Designing a nanobody against UPF0102 protein C7381_104130

The target is UPF0102 protein C7381_104130 from Tissierellia, possibly a single domain of it, and the binder is a nanobody (VHH). Every structure and outcome here is computed, not measured in an assay.

Target sequence: MKSNNKIVGNLGEDMAAEYLEKHGYMIFKRNYRNRYGEVDIIAIKDEFLVFVEVKARKNRMFGNPQDAVDDEKIRHIVDVSDGFMREMNWSDITVRFDIVEIVFDENYINHIENAFYSYR

Starting nanobody: QVQLQESGGGLVQAGGSLRLSCVASGRSMDDDFLVWFRQAPGKERKFVAAIRLGRTSYAESVKGRFTISRDNAKNTVHLQMNSLKPEDTAVYYCHSYDSETDEQYWGKGTQVTVSS

Structure prediction before any mutation:
């Protein structure tokens, strides 16, 4: 059911945002959406504008290969980032794409920097 | 209505310093995400520095030489630029973003010229 997944997702995003702030990230926007899709967190750290996808789950009962961010999702997140830059009239800032994994039952957070790249 | 106005630019020799200011009118910037960008002729705008709620971030090319700060009482953000280099020559733009309304504002820019 989508309501349980939404509640888990919302808690995961809160945990990810707190984690990122504790690690020196300035959270710019959460749940940003444009015509290309959505990204969970946009943040700035050092010279990087960082687009973060949060992957939260209750436990580790057999991970699925589909739990990874696939090529289509990657393309959408890259397109979302381009739309953000255009909307804000920002340019020539180094963009980075990260994943934050969360497993609630383990109180586990894993921040994967440069999880994928834009080929632009 | 809401306006951002940069000041403090000018001509300075390499190794010198300048202090830029951006004053907002029409609303408080206390909780805004505040950014300095710069644009050299024929180039795209480049990120320089950002500040929000006391946390700061800098482009690698200016780290250690530039300091962004804000004065909430004067509704002003500053960019202290030290050890200036000719490659710092650009128009410097102030930008603010209100995360609650998604409104954003740009100033008209102030010219900084660094001679060798």

Residues are numbered sequentially along each chain, not by an antibody scheme. The starting design sits on the target using its framework as well as its CDR loops. The binder's Phe33, Phe47, Ala50 and Tyr97 cover a hydrophobic patch formed by the target's strand residues Met26, Phe28 and Ile44, together with Met88 and Ile93. The binder's Phe37, His95 and Trp106 gather around the target's loop residue Trp90. Salt bridges join binder Lys63 to target Asp46, and binder Asp102 to target Lys29.

Each design below makes substitutions in the best binder so far, called the reference, and is compared with it. The starting design is the first reference.

Design 1. With Arg52→Val, would the binder hold the target more firmly? Prediction: no, less firmly. This CDR2 arginine only grazes the target's Met26 and Ile27, whereas valine settles against Met26. The closer hydrophobic contact brings no benefit, and the contacts alone do not explain the loss. Arg52 stays.

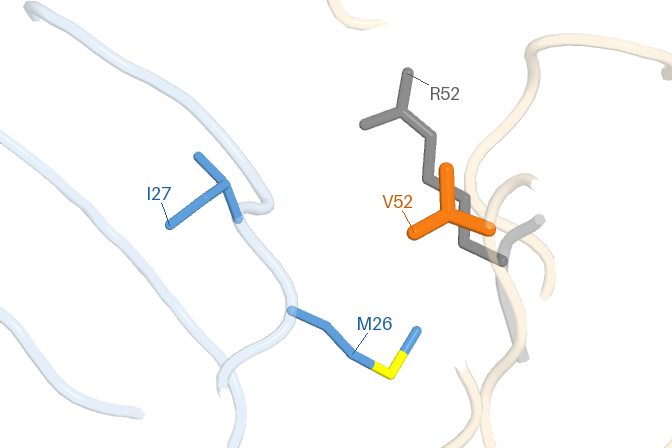
Arg52→Val beside the target's Met26 and Ile27, with the old side chain in gray, the new one in orange and target residues in blue. Dashes in these pictures mark polar contacts in a single prediction; the description keeps to bonds found in a majority of the models.

Design 2. Is Tyr58→Leu/Tyr97→Asn bad news for binding? Prediction: yes, binding suffers. Position 58 in CDR2 skims the target's Asp46 and Glu47 with either side chain. In CDR3, Asn97 still meets the target's Phe28 and Met88, but a small polar amide probably covers them less well than an aromatic ring. Either substitution could be responsible, and neither is kept.

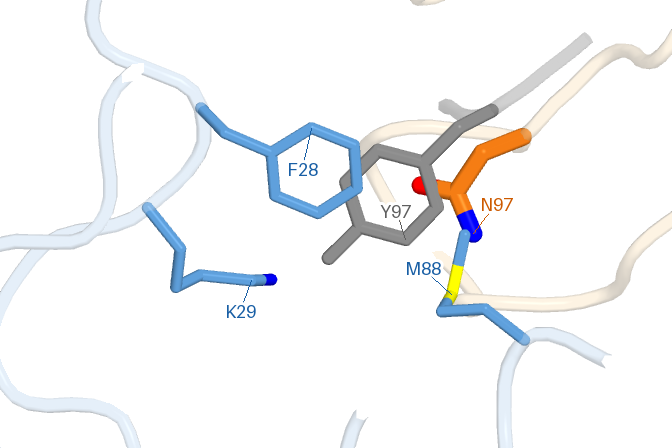
Tyr97→Asn with the target's Phe28, Lys29 and Met88.

Design 3. Does His95→Tyr/Tyr97→Asp weaken or strengthen binding? Prediction: it weakens it greatly. His95 in CDR3 lies against the target's Trp90 and hydrogen-bonds to it; tyrosine gives up both interactions and meets Phe28 and Met88 instead. Asp97 keeps Phe28, loses Met88 and forms a salt bridge with the target's Lys29. The new charge pair apparently cannot repay what is lost, and the reference stands.

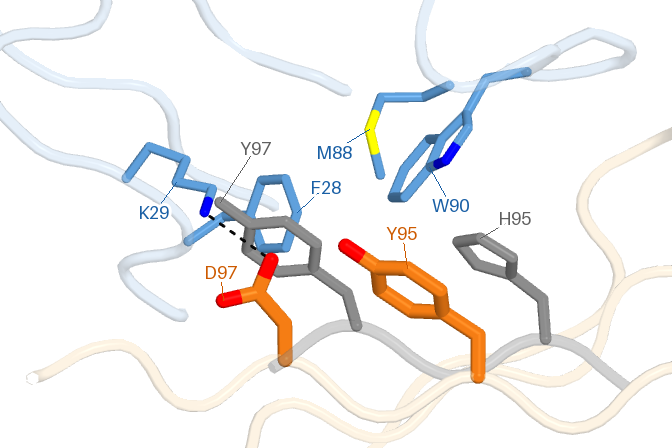
Tyr97→Asp and His95→Tyr with the target's Phe28, Lys29, Met88 and Trp90.

Design 4. Is Ile51→Val worth making? Prediction: not for binding, which stays about the same. Both side chains at this CDR2 position only brush the target's Met26, so removing one carbon plausibly matters little. The binder's Phe47 loses its contact with the target's Ile44 at no evident cost. Ile51 is retained.

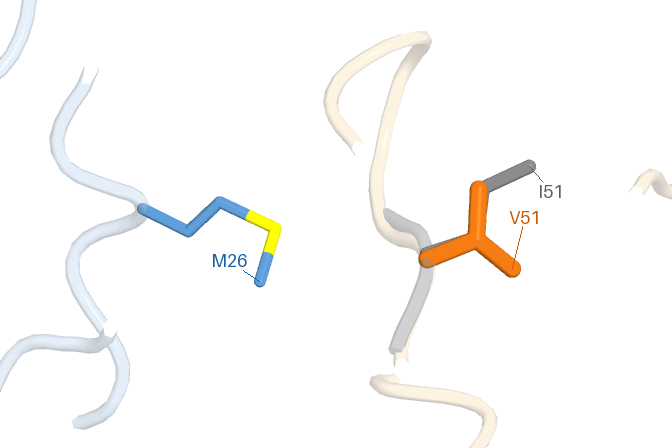
Ile51→Val near the target's Met26.

Design 5. Does Leu53→Gly make a better binder? Prediction: no, it is much the same. Neither residue at this CDR2 position makes a lasting contact with the target, which probably explains why the whole side chain can go unnoticed. The reference keeps Leu53.

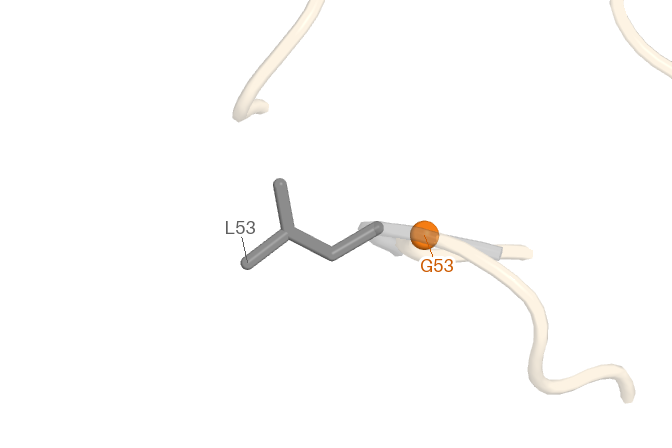
Leu53→Gly, with no target residue close enough to be drawn.

Design 6. Would Tyr97→Ile/Gln104→Arg give a firmer hold on the target? Prediction: no, a looser one. Ile97 keeps the target's Phe28 and Met88 and also reaches Trp90, while the binder's Trp106 loses touch with Trp90. Arg104, also in CDR3, preserves glutamine's contact with Met88 and its hydrogen bond to the backbone of the target's helical Glu87. It also leans on Glu87 and forms a salt bridge with it. Added contacts evidently do not guarantee a better fit, and the pair is dropped.

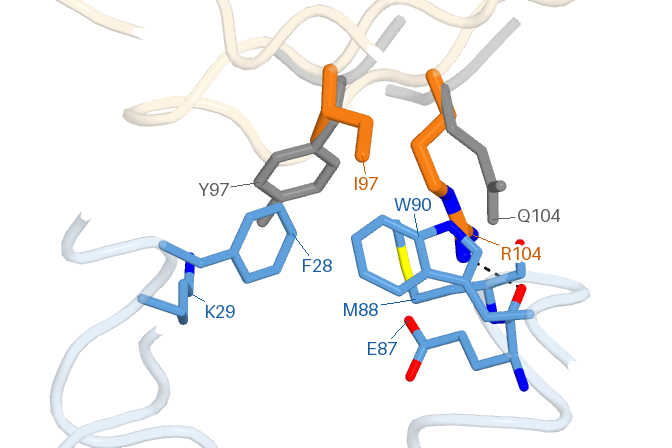
Tyr97→Ile and Gln104→Arg with the target's Phe28, Glu87, Met88 and Trp90.

Design 7. Does Arg55→Ser/Tyr58→Phe spell trouble for binding? Prediction: no, binding rises. Arg55 in CDR2 rests on the target's Met26 and hydrogen-bonds to the backbone of Glu21; serine keeps only the Met26 contact. Phe58, like tyrosine, stays at the fringe of the target's Asp46 and Glu47. Shedding a long, charged side chain beside Met26 may help, but the two effects cannot be separated. This design becomes the reference.

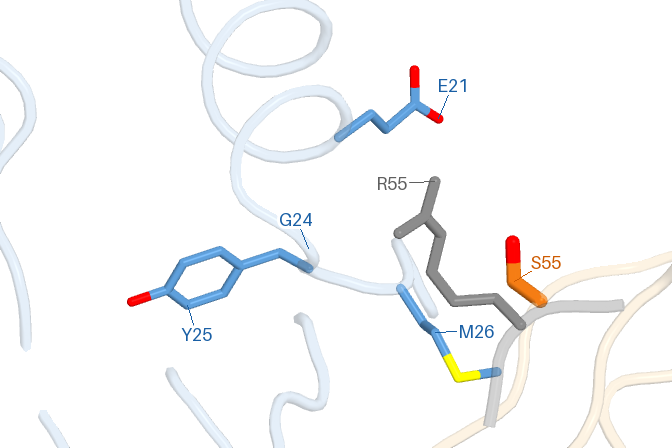
Arg55→Ser with the target's Glu21, Gly24, Tyr25 and Met26.

Design 8. Is binding weaker or stronger with Arg52→Gly? Prediction: stronger. Arginine's glancing contacts with the target's Met26 and Ile27 shrink to a light touch on Met26, and the binder's Phe33 leaves the target's Ile44. Since valine did worse here, albeit in an earlier reference, removing the charge seems insufficient as an explanation. The room or backbone freedom that glycine offers may be what counts. Gly52 is carried forward.

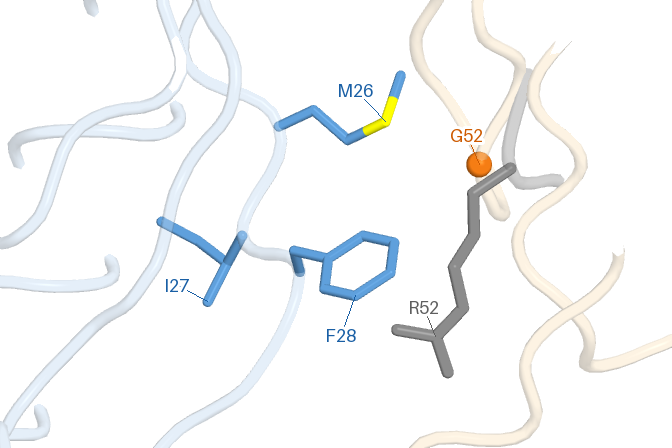
Arg52→Gly with the target's Met26, Ile27 and Phe28.

Design 9. Would Phe33→Trp be worthwhile? Prediction: no, binding falls sharply. Both rings at this CDR1 position lie on the target's Met26, Ile27 and Phe28, so the larger one finds no new partner. Elsewhere, the binder's Glu60 loses a backbone hydrogen bond with the target's Glu47. Tryptophan's bulk may nudge the binder out of position. Phe33 remains.

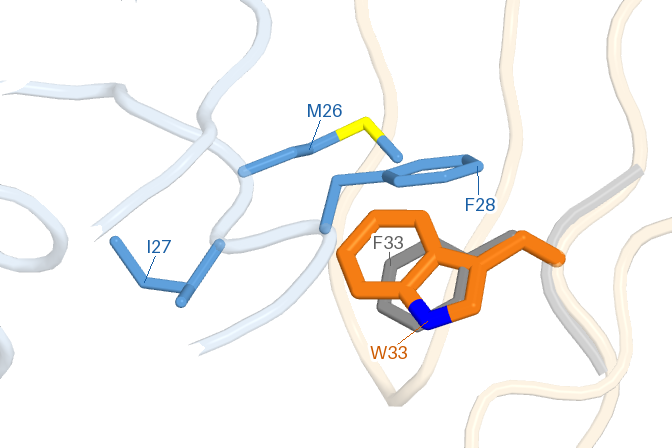
Phe33→Trp against the target's Met26, Ile27 and Phe28.

Design 10. Is the binder improved by Gln104→Asn? Prediction: no, it is worse. Asparagine still hydrogen-bonds to the backbone of the target's Glu87 and touches Met88, but the binder's framework Lys46 loses contact with the target's Asp92. A shorter side chain may have to pull the binder slightly askew to make the same bond. Gln104 stays.

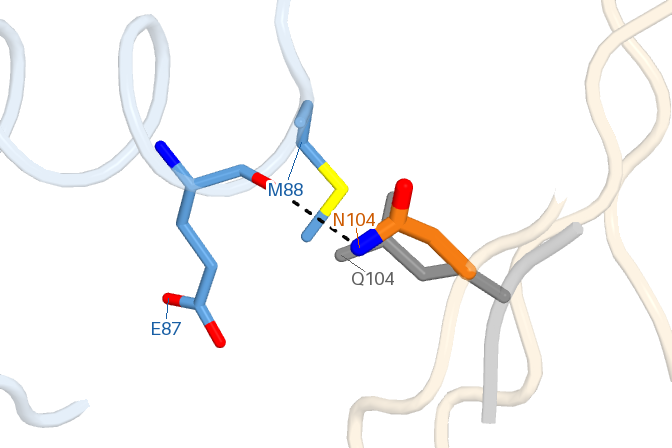
Gln104→Asn beside the target's Glu87 and Met88.

Design 11. With Phe33→Leu/Ser55→Trp, would the binder grip more tightly? Prediction: no, far less tightly. In the reference, Phe33 covers the target's Met26, Ile27 and Phe28, and Ser55 adjoins Met26. The altered binder cannot be placed reliably, so its new contacts are unknown. Tryptophan might crowd the Met26 area, or leucine might fit the strand poorly. Both are discarded.

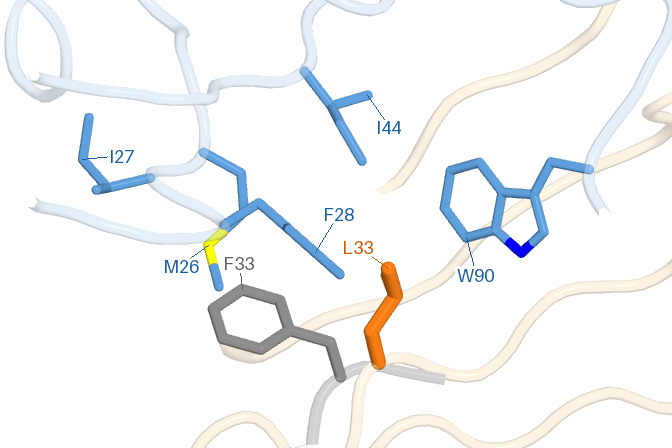
Phe33→Leu with the target's Met26, Ile27, Phe28, Ile44 and Trp90.

Design 12. Is Ser55→Ile/Phe58→His bad for binding? Prediction: yes, binding suffers badly. Ile55 adds the target's Tyr25 to serine's contact with Met26, and His58 remains at the margin of Asp46 and Glu47. The binder's Trp106 loses a hydrogen bond to the backbone of the target's Met88. The local contacts do not account for so large a drop or show which substitution causes it. The reference is unchanged.

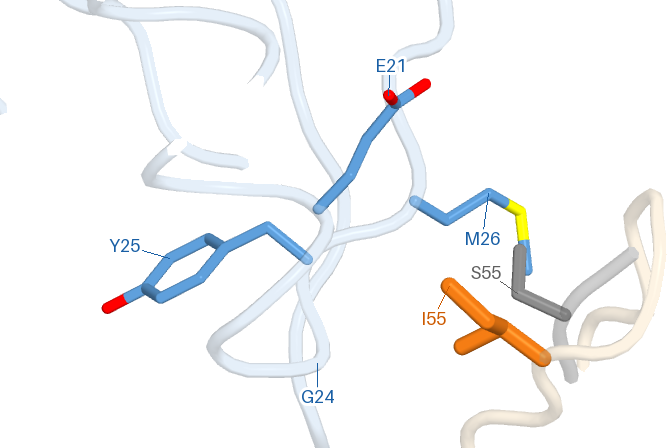
Ser55→Ile with the target's Glu21, Gly24, Tyr25 and Met26.

Design 13. Does Ser57→Arg/His95→Ser strengthen or weaken binding? Prediction: it weakens it severely. Ser57 in CDR2 hydrogen-bonds to the backbone of the target's Asp46, and His95 engages Trp90. With both replaced, no trustworthy arrangement of the complex emerges. Arginine may be too long for serine's place, and serine too small to stand in for the histidine ring. Neither is adopted.

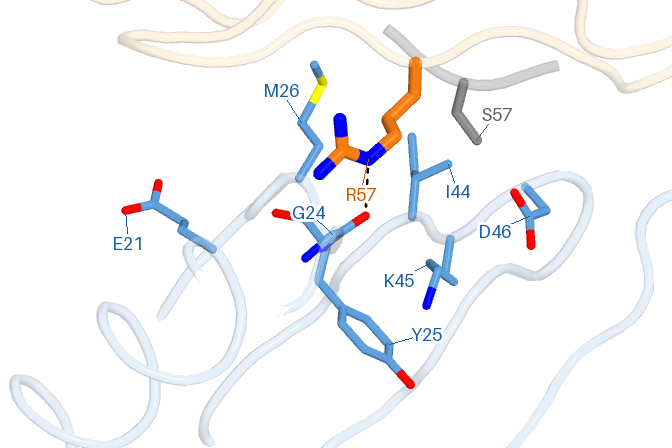
Ser57→Arg with target residues including Met26, Ile44, Lys45 and Asp46.

Design 14. Is Ile51→Arg/Ser99→Thr worth trying? Prediction: no, binding drops steeply. Position 51 still only grazes the target's Met26, and position 99 in CDR3 keeps its backbone hydrogen bond with Lys29. Farther away, binder Phe47 loses target Glu47, and binder Trp106 loses its bond to the Met88 backbone. A charge in place of a hydrophobic residue could unsettle CDR2, though threonine's part is untested alone. The pair is set aside.

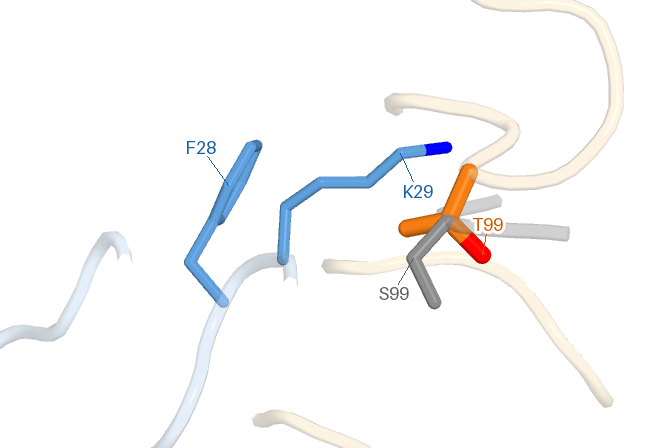
Ser99→Thr near the target's Phe28 and Lys29.

Design 15. Does Ser99→Asp/Gln104→Ile make this a better binder? Prediction: no, a much worse one. Asp99 trades the backbone hydrogen bond with the target's Lys29 for a salt bridge, and the binder's Tyr97 now touches Lys29 too. Ile104 lies against the target's Glu87 and Met88, but its side chain cannot hydrogen-bond. The binder's Glu60 also comes close to the like-charged Glu47 of the target. Lost hydrogen bonds and repulsion may outweigh the gains, and the reference holds.

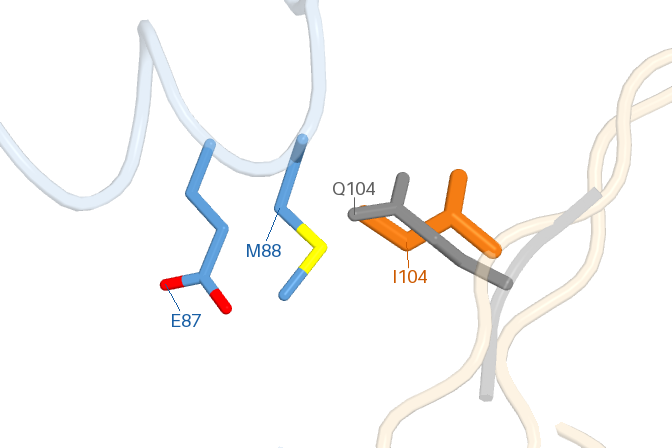
Gln104→Ile beside the target's Glu87 and Met88.

Design 16. Would Ala50→Met let the binder hold on more firmly? Prediction: no, much less firmly. Alanine in CDR2 touches the target's Met26, while methionine extends to Phe28, Ile44 and Trp90 as well. However, the binder's Glu44 loses the target's Ser91, and its Phe47 loses Glu47. Its Glu60 swaps a backbone hydrogen bond with Glu47 for an unfavorable meeting of negative charges. Methionine seems to act as a wedge that lifts the framework away. Ala50 stays.

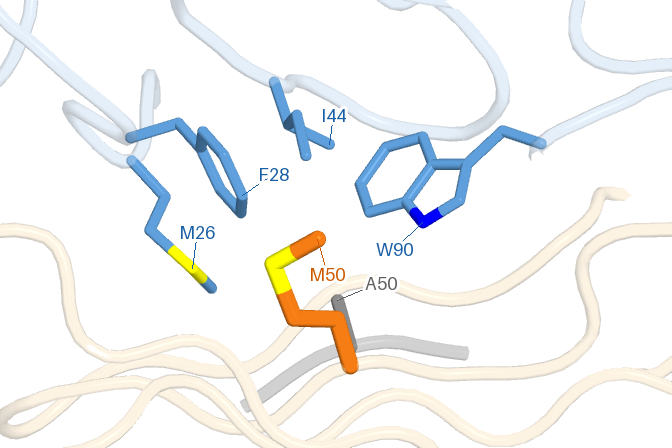
Ala50→Met among the target's Met26, Phe28, Ile44 and Trp90.

Design 17. Is Phe33→Asn/Ser55→Ile bad news for the binder? Prediction: no, binding improves. Asn33 gives up the target's Ile27, keeps Met26 and Phe28, and adds a hydrogen bond to the Phe28 backbone, something a phenyl ring cannot do. Ile55 spreads from Met26 onto the target's Glu21 and Tyr25, and the binder's Tyr97 gains Lys29. Ile55 also appeared in the much weaker design 12, so its effect may depend on its partner, and neither substitution earns sole credit. Both enter the reference.

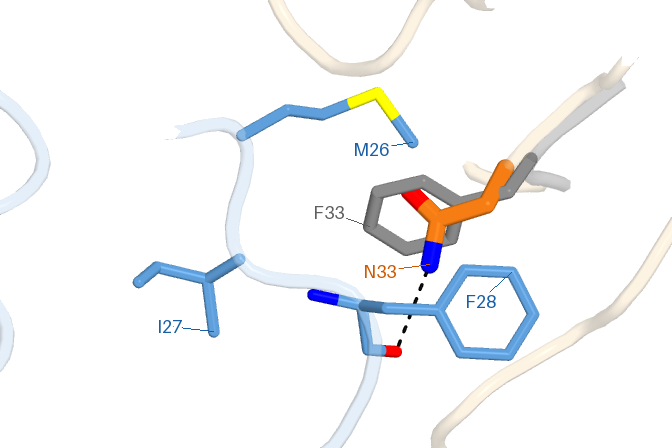
Phe33→Asn against the target's Met26, Ile27 and Phe28.

Design 18. Does Ala50→Phe/Ser57→Asp weaken or strengthen binding? Prediction: it weakens it greatly. In the reference, Ala50 nestles against the target's Met26 and Ile44, and Ser57 touches Asp46 and bonds to its backbone. The new complex is too uncertain for its contacts to be read. Phenylalanine may overfill the space, as methionine seemed to, and aspartate may repel Asp46. Neither is kept.

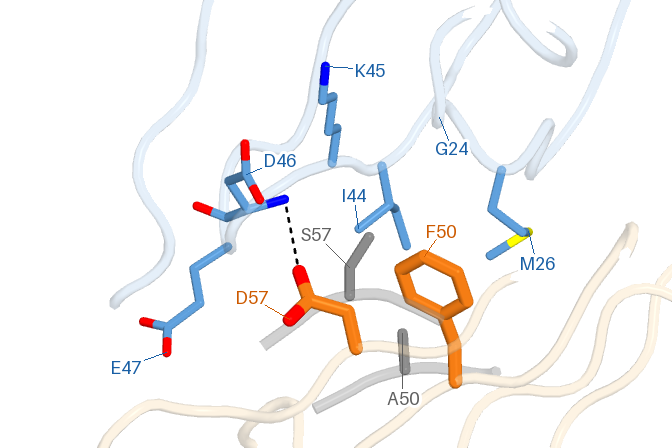
Ser57→Asp and Ala50→Phe with the target's Met26, Ile44, Asp46 and Glu47.

The best design overall is design 17, which differs from the start by Phe33→Asn/Arg52→Gly/Arg55→Ile/Tyr58→Phe. It is predicted to bind far better than the starting nanobody, and its interface is modelled with confidence.

Final nanobody: QVQLQESGGGLVQAGGSLRLSCVASGRSMDDDNLVWFRQAPGKERKFVAAIGLGITSFAESVKGRFTISRDNAKNTVHLQMNSLKPEDTAVYYCHSYDSETDEQYWGKGTQVTVSS

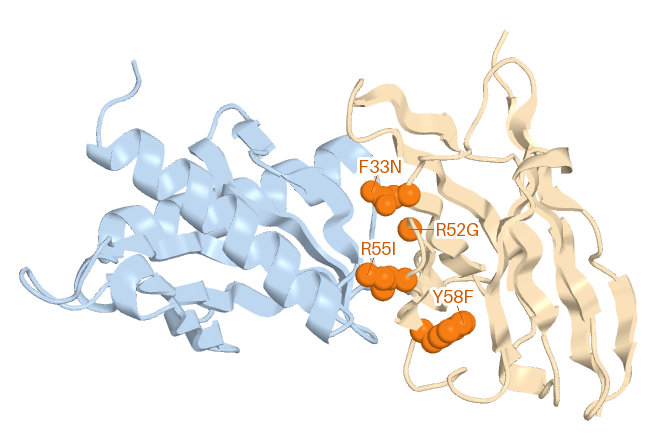
The whole final complex, with the target in pale blue, the binder in pale orange and the side chains that differ from the start as orange spheres.

What does this target want from a binder? Over its Met26, Phe28 and Ile44, the predictions favor a close fit without excess bulk: a small alanine at binder position 50, glycine at 52, and the pairing of Asn33, which bonds to the strand backbone, with a hydrophobic Ile55. Around the target's Met88 and Trp90, they favor keeping the binder's rings, Phe37, His95, Tyr97 and Trp106, along with a full-length glutamine at 104 to reach the Glu87 backbone. Every design replacing His95 or Tyr97 ranks lower, although each carries a second substitution.

At the rim, the favored design keeps small polar serines at 57 and 99, Phe47 against the target's Ile44 and Ile93, and the salt bridges from Lys63 and Asp102. Binder position 53 and a conservative change at 51 appear to matter little. The predictions argue against tryptophan at 33, larger residues at 50, and valine at 52. They also discourage chasing extra salt bridges to the target's Lys29 or Glu87, since every design that adds one is predicted to bind more weakly.